# Designing a small binder for a DUF1349 protein

How does a small protein grip a surface where prolines and glycines lie among charged and polar side chains? Proline rings offer nonpolar surface but have no backbone hydrogen to donate, while polar groups need suitable partners when they give up water. This is the problem posed by a site made of loops and strands on our target, a DUF1349 domain-containing protein.

Target sequence: MTIDTAPMTWLNPPPRSEERNGDLHVWSGPKTDFWQGTYYGFHRDDAHFLHQPRQGDFTADVSFSARYEELYDQAGMMVRADATHWMKCGIEYTDGAMHFSVVVTNRNSDWSAFRLDHAFDRMGVRVTRTGDALFIQYRTDRMEDWRMARLAWFDPAFVEVAVGPAFCSPQRAGFEAVFHAFSLTDPLSREIH

The starting binder has 63 residues: DDYDDYEELTEEEREEIIELLKEYYDENGIYDYDENTPFDFDEYEDWELRWLYYLMKYRLANQ

A model of the two together, with the target as the first chain:
């Protein structure tokens, strides 16, 4: 699997990125984040997002690895209409452990996270948009099946969104991530069990 | 290290960039982890400041 960056554009380009053998290696800027207000009061829109436009429904898959070391080091994917309407999901490092994190922002950010209870090298994240919903799943390189992380509302009035890999570190610079693959396709069939 | 691609700043350049970043962040309400704590740009490396300055210019150009 490989990542093809040719159709993609950076929001907030990182200080360094390098394509190596079909992988995209990236390093974060200092104290970068996407967050809108909730609990903390701050508004941040300076995290790194490599995106392409998509109309209507879709399935997006990303595969990545990273060197998680500092609080809130994070990598995954984002679906974004604008600075105050988006979803980010993936791995977020907190309490000395990897967590699967989802933030849904509809003017205000809404955060859920749960600790992952096994070691792994590569994370897979799948997001399917169908109508007014984002169905968010994950699968590590130690898992055989996709597991549901969240079903979230996403305003269907936003017909066109930006979709792609995202990463940042709110506490430091130089958080290193590697994106191994990204695909954006017509929506997969979904039966929520 | 992996961030050495950015030129070092003179003392004058560093001071000017920090002043511009402070003004931009204050005008846009951008704070360090609570709404009342400004960023302390004096603790940043030269390459970090150059990148923040570039990002500020990029965002201003794409508004």
């Amino acid at each position: 699997m490989t990542i093809d960056t040719a159709p993609m554009t950076w929001l907030n380009p990182p200080p360094r990125s390098e394509e190596r053998n079909g992988d995209l290696h990236v390093w974060s800027g200092p104290k970068t984040d996407f967050w809108q207000g909730t609990y903390y009061g701050f508004h941040r829109d300076d995290a790194h997002f490599l995106h392409q436009p998509r109309q209507g429904d879709f399935t997006a898959d990303v595969s990545f690895s990273a060197r998680y070391e500092e609080l809130y080091d994070q990598a995954g994917m984002m679906v974004r209409a604008d600075a105050t309407h988006w979803m980010k999901c993936g791995i977020e490092y907190t309490d000395g452990a990897m967590h699967f994190s989802v933030v849904v922002t509809n003017r205000n950010s809404d955060w859920s996270a749960f600790r992952l209870d096994h070691a792994f090298d590569r994370m897979g994240v799948r997001v399917t948009r169908t109508g007014d919903a984002l169905f968010i799943q994950y699968r590590t390189d130690r898992m055989e099946d996709w597991r549901m992380a969240r079903l979230a509302w996403f305003d269907p009035a936003f017909v066109e969104v930006a979709v792609g890999p995202a990463f940042c570190s709110p506490q430091r610079a130089g958080f290193e991530a590697v994106f191994h693959a990204f695909s954006l396709t017509d929506p997969l069939s979904r039966e929520i069990h | 290290d992996d961030y050495d691609d950015y030129e070092e700043l003179t003392e004058e350049e560093r001071e000017e960039i920090i002043e511009l970043l402070k003004e931009y962040y204050d005008e846009n309400g951008i704070y360090d982890y609570d709404e009342n704590t400004p960023f302390d740009f004096d603790e940043y490396e030269d390459w970090e400041l150059r990148w923040l300055y570039y990002l500020m210019k990029y965002r201003l150009a794409n508004q």

The binder meets the target through its second helix and through loop residues. All structures and binding effects here are model predictions, and experiments might show something different. Each mutant is compared with the working design, the best so far.

## 1. Position 48

Glu48, in the binder's second helix, rests against target Pro30. What happens on changing glutamate 48 to lysine?

The mutant is predicted to bind far worse and is set aside. No reliable bound arrangement emerges, so its contacts are unknown. Glutamate's reach and negative charge may suit this spot near target Lys31, although no salt bridge between them appears.

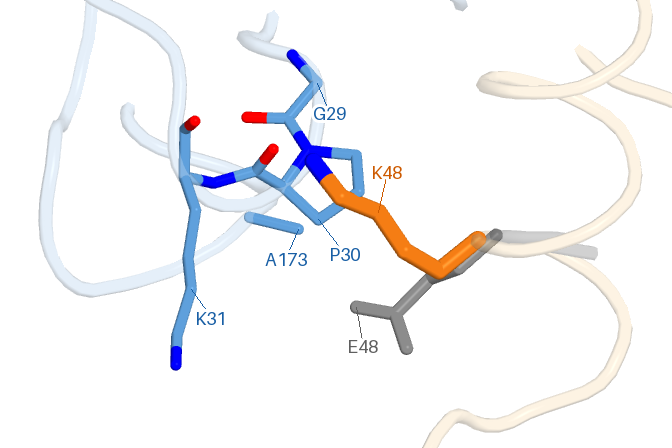
Glutamate 48 to lysine, laid onto the earlier design's pose, with the old side chain gray, the new one orange, and target Gly29, Pro30, Lys31 and Ala173 blue. These views use one predicted model apiece and draw its polar contacts as dashes; the description keeps to bonds found in a majority of the models.

## 2. Position 30

The binder's loop residue Ile30 only grazes target Arg44. How does changing isoleucine 30 to aspartate affect binding?

It is predicted to weaken binding, so isoleucine stays. Asp30 brushes target His43, and binder Tyr31 settles against that histidine, but binder Asp32 and Phe39 both lose their hold on target Lys31. Replacing a nonpolar side chain with a charge may rearrange this already acidic loop.

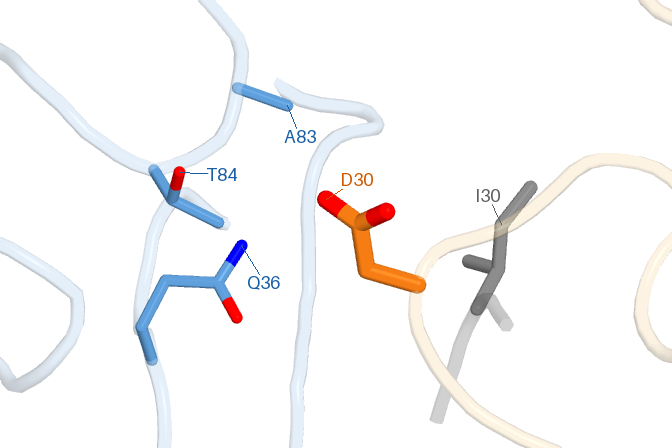
Isoleucine 30 to aspartate, with the old binder laid onto the new pose and target Gln36, Ala83 and Thr84 drawn.

## 3. Positions 2 and 44

Of these two binder loop residues, Asp2 has no lasting target contact and Tyr44 lies against target Pro30. What follows from changing aspartate 2 to glutamate and tyrosine 44 to glutamine?

Binding is predicted to be far worse, with no dependable placement on the target, and neither mutation is kept. Losing an aromatic ring beside the proline is a plausible cause, but the pair does not separate the two effects.

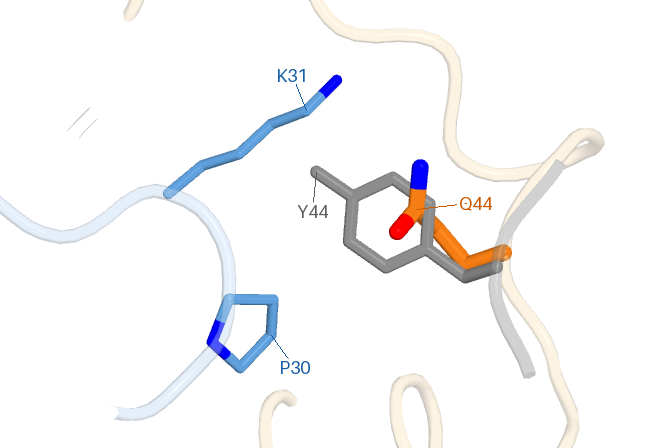
Tyrosine 44 to glutamine, with target Pro30 and Lys31.

## 4. Position 33

Binder Tyr33, in a loop, lightly touches target Lys31, Tyr40 and Phe42. What does changing tyrosine 33 to tryptophan do?

Predicted binding is about the same, and tyrosine remains. The larger ring does pack against target Lys31 and Phe42, but these contacts do not explain why there is no net gain.

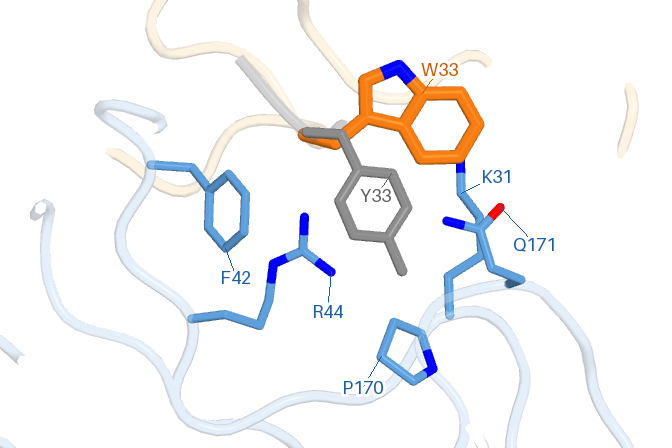
Tyrosine 33 to tryptophan, with target Lys31, Phe42, Arg44, Pro170 and Gln171.

## 5. Position 44

Binder Tyr44 still lies against target Pro30. How does changing tyrosine 44 to glutamate play out?

This mutant is predicted to bind worse and is dropped. Glu44 keeps no consistent contact with the target. Binder Tyr33 gains a hydrogen bond to the backbone of target Lys31 and packs on Lys31 and Asp33, evidently without making up the loss. Aromatic rings often pair well with proline, and neither glutamate nor glutamine supplies such a face.

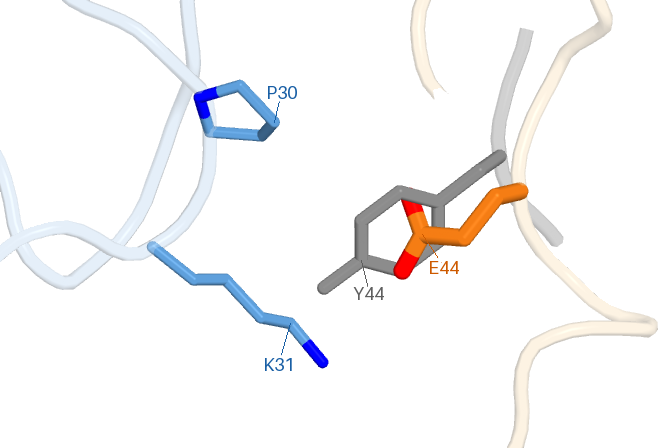
Tyrosine 44 to glutamate, with target Pro30 and Lys31.

## 6. Position 48

Binder Glu48 also touches target Pro30. What is the effect of changing glutamate 48 to tyrosine?

The mutation is predicted to weaken binding greatly, and Glu48 stays. Again the binder has no trustworthy position on the target. Since both a positive and a neutral replacement fare badly, the likely common factor is the loss of glutamate's charge or shape. Sitting beside a proline does not automatically call for a ring.

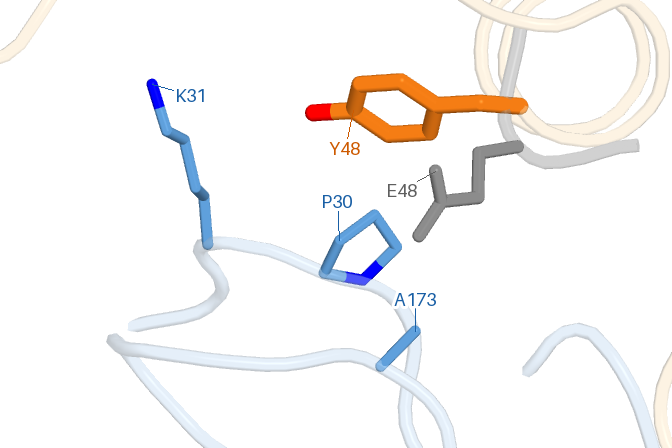
Glutamate 48 to tyrosine, with target Pro30, Lys31 and Ala173.

## 7. Position 52

One helical turn along, binder Leu52 packs on target Pro30. What comes of changing leucine 52 to threonine?

The mutant is predicted to bind better and becomes the working design. Thr52 only skims the proline, so added contact is not the explanation. A smaller side chain may ease crowding where several binder residues converge.

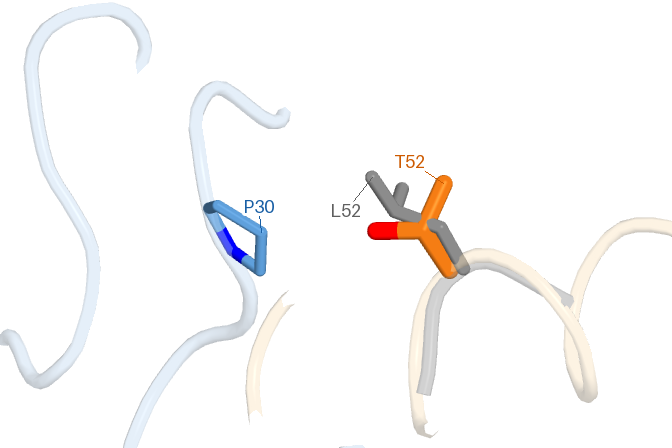
Leucine 52 to threonine, with target Pro30.

## 8. Positions 35 and 51

Binder Glu35, in a loop, rests on target Gly41. In the helix, Trp51 hydrogen-bonds to the backbone of target Pro13 and contacts Pro14, Pro15, Gly29, Pro30, Thr32 and His48. What results from changing glutamate 35 to proline and tryptophan 51 to tyrosine?

Together they are predicted to strengthen binding, and both join the working design. Pro35 still meets Gly41. Tyr51 keeps the hydrogen bond and the packing on the prolines and Gly29, while giving up Thr32 and His48. Binder Tyr58 now also packs on target Asn12. Proline may steady the loop, or the smaller ring may seat the helix better, but neither mutation can be credited alone.

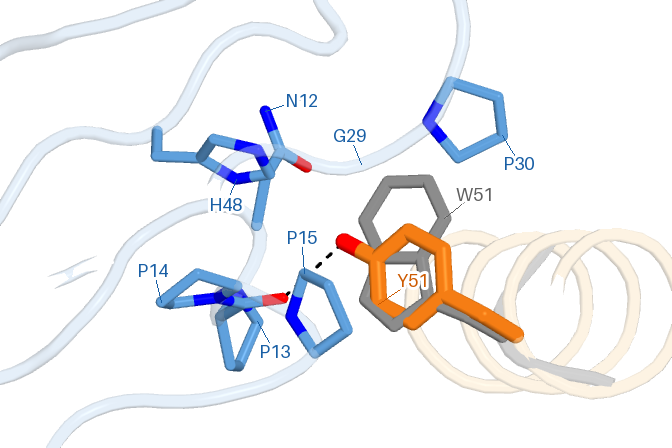
Tryptophan 51 to tyrosine, with target Asn12, Pro13, Pro14, Pro15, Gly29, Pro30 and His48.

## 9. Positions 48 and 51

Binder Glu48 touches target Pro30, while Tyr51 lies among the prolines and bonds to the Pro13 backbone. How does the design respond to changing glutamate 48 to aspartate and tyrosine 51 to isoleucine?

It is predicted to bind much worse, with no credible bound structure, and the pair is discarded. Aspartate keeps the charge but shortens the reach, while isoleucine has neither a ring nor a side-chain hydrogen-bond donor. Either change, or both, could be responsible.

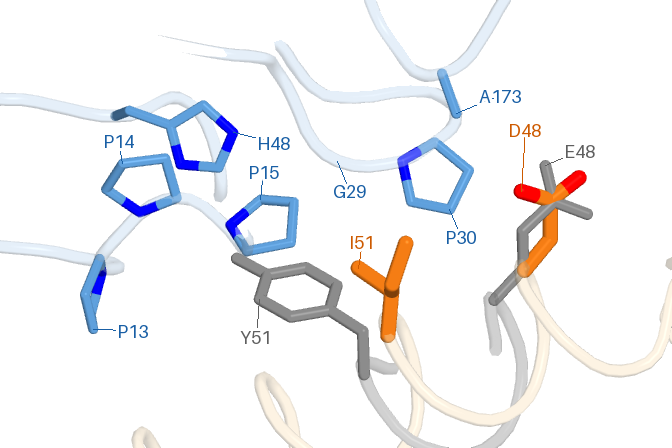
Tyrosine 51 to isoleucine and glutamate 48 to aspartate, with target Pro13, Pro14, Pro15, Gly29, Pro30, His48 and Ala173.

## 10. Position 30

Binder Ile30 makes only glancing contact with target Arg44. What about changing isoleucine 30 to leucine?

Predicted binding hardly moves, and the working design stands. Leu30 just reaches target His43. Taken with the aspartate mutant, this suggests that nonpolar character matters more here than exact shape, perhaps by supporting the loop.

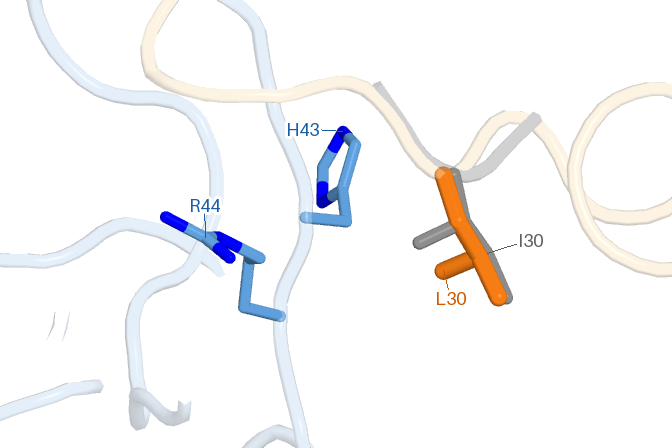
Isoleucine 30 to leucine, with target His43 and Arg44.

## 11. Position 58

Late in the second helix, binder Tyr58 hydrogen-bonds to the backbone of target Trp10 and packs on Asn12 and Pro13. What happens on changing tyrosine 58 to tryptophan?

This is predicted to strengthen binding, and Trp58 is carried forward. The hydrogen bond disappears, but the ring now spans target Leu11, Asn12 and Pro13. Elsewhere, binder Tyr33 gains packing on target Gln171, while binder Asp32 loses packing on target Lys31. Broader coverage of this stretch probably outweighs the lost bond.

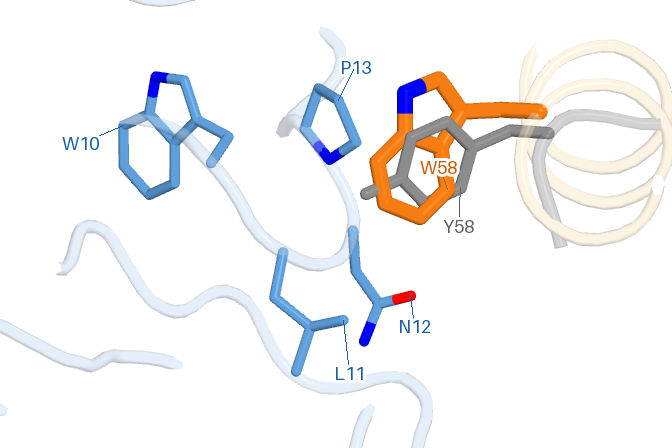
Tyrosine 58 to tryptophan, with target Trp10, Leu11, Asn12 and Pro13.

## 12. Positions 30 and 59

Binder Ile30 grazes target Arg44. The helix residue Arg59 hydrogen-bonds to target Asn12 and to the backbone of Asp45, with which it also forms a salt bridge. What follows from changing isoleucine 30 to aspartate and arginine 59 to threonine?

The double mutant is predicted to bind far worse and is not kept. Asp30 has no stable target contact, and Thr59 scarcely reaches Asn12. Binder Asp34 and Pro38 find new contacts, but Asp32 and Phe39 let go of target Lys31, and Tyr33 leaves target Gln171. Losing arginine's polar network is probably costly, though Asp30 was unfavorable by itself earlier and may share the blame.

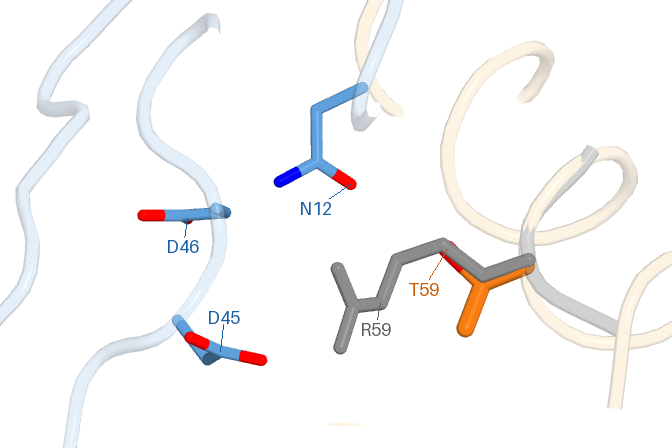
Arginine 59 to threonine, with target Asn12, Asp45 and Asp46.

## 13. Position 39

The binder's loop residue Phe39 lies against target Lys31 and Arg44. What does changing phenylalanine 39 to tryptophan do?

The mutant is predicted to bind about equally well, so phenylalanine stays. Trp39 keeps both partners. Binder Tyr31 gains contacts with target Gly41 and Phe42, and binder Asp40 forms a salt bridge with target Lys31, yet these bring no clear benefit. Either ring seems adequate against the long, positively charged side chains.

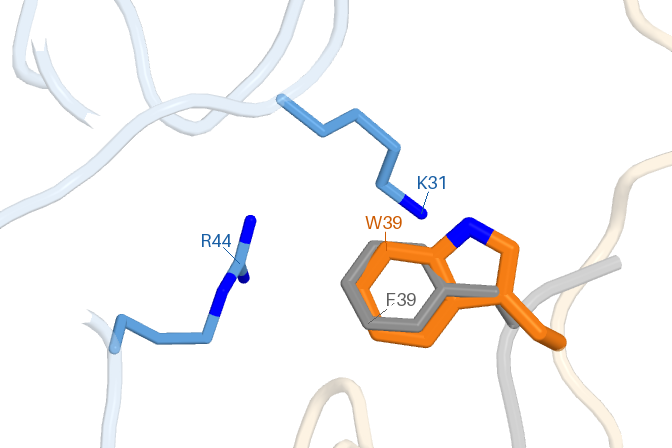
Phenylalanine 39 to tryptophan, with target Lys31 and Arg44.

## 14. Position 55

Binder Leu55, in the helix, packs on target Asn12. How does changing leucine 55 to glutamate affect binding?

It is predicted to weaken binding sharply, and leucine is retained. Glu55 only brushes target Asn12 and Pro13. Although binder Pro35 gains contact with target Tyr40, binder Trp58 loses its packing on Leu11, Asn12 and Pro13. Leucine's nonpolar bulk may help seat this end of the helix, and a negative charge near target Asp46 could add to the penalty.

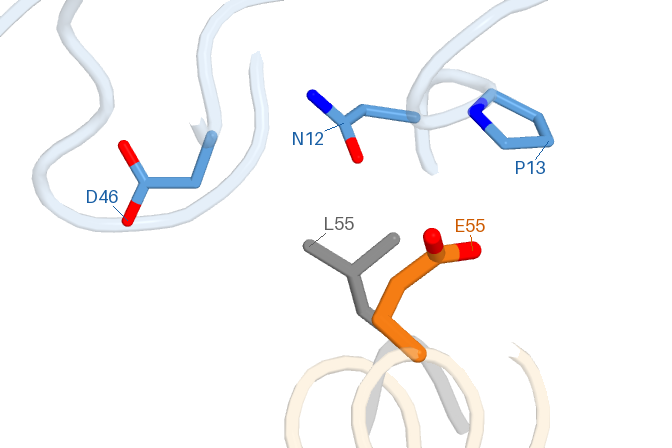
Leucine 55 to glutamate, with target Asn12, Pro13 and Asp46.

## 15. Position 55

With binder Leu55 still against target Asn12, what comes of changing leucine 55 to asparagine?

This mutant is predicted to bind worse, so the working design is unchanged. Asn55 both packs on Asn12 and hydrogen-bonds to it. Binder Tyr3 and Pro35 gain contacts with target Arg16 and Tyr40, respectively, while binder Tyr33 loses target Gln171. The new bond may not repay the cost of pulling an amide out of water. Both polar replacements point to a preference for nonpolar packing here.

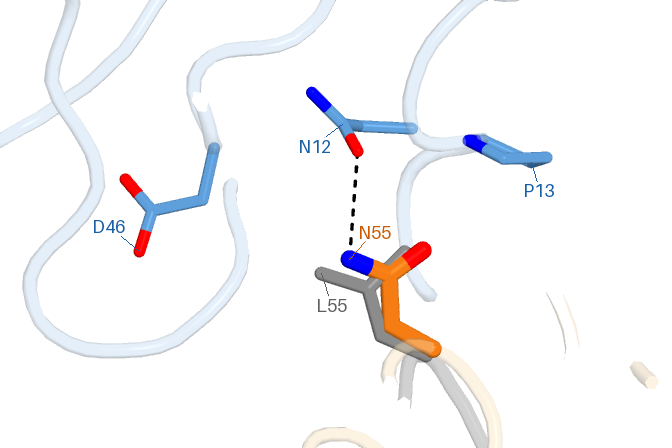
Leucine 55 to asparagine, with target Asn12, Pro13 and Asp46.

## The resulting design

The best design overall carries glutamate 35 to proline, tryptophan 51 to tyrosine, leucine 52 to threonine and tyrosine 58 to tryptophan. It is predicted to bind far better than the starting binder, and its interface is modelled with confidence.

Its sequence: DDYDDYEELTEEEREEIIELLKEYYDENGIYDYDPNTPFDFDEYEDWELRYTYYLMKWRLANQ

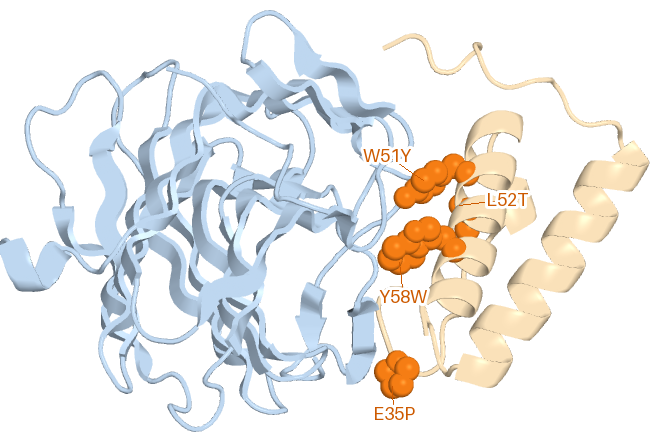
The whole final complex, with the target pale blue, the binder pale orange and side chains that differ from the start as orange spheres.

## What this target wants

The predictions favor aromatic rings on the target's prolines: binder Tyr44 on Pro30, Trp47 on Pro15, Trp58 along Leu11 to Pro13, and Tyr51 in the middle, donating a hydrogen bond to the Pro13 backbone. Trp47 was never varied, and Tyr51 arrived together with Pro35. Among the rings, the preferred binder residues are glutamate at 48, the small threonine at 52 and nonpolar leucine at 55.

The modelled polar anchors are binder Arg59, with target Asn12 and Asp45, and binder Asp32, with target Lys31, though neither was tested alone. The binder's loop tolerates either ring tried at 33 and 39, and isoleucine or leucine at 30.

The predictions argue against replacing Glu48, removing the ring at 44, or placing aspartate at 30 or a polar side chain at 55. An extra hydrogen bond or salt bridge is no assurance of better predicted binding at this site.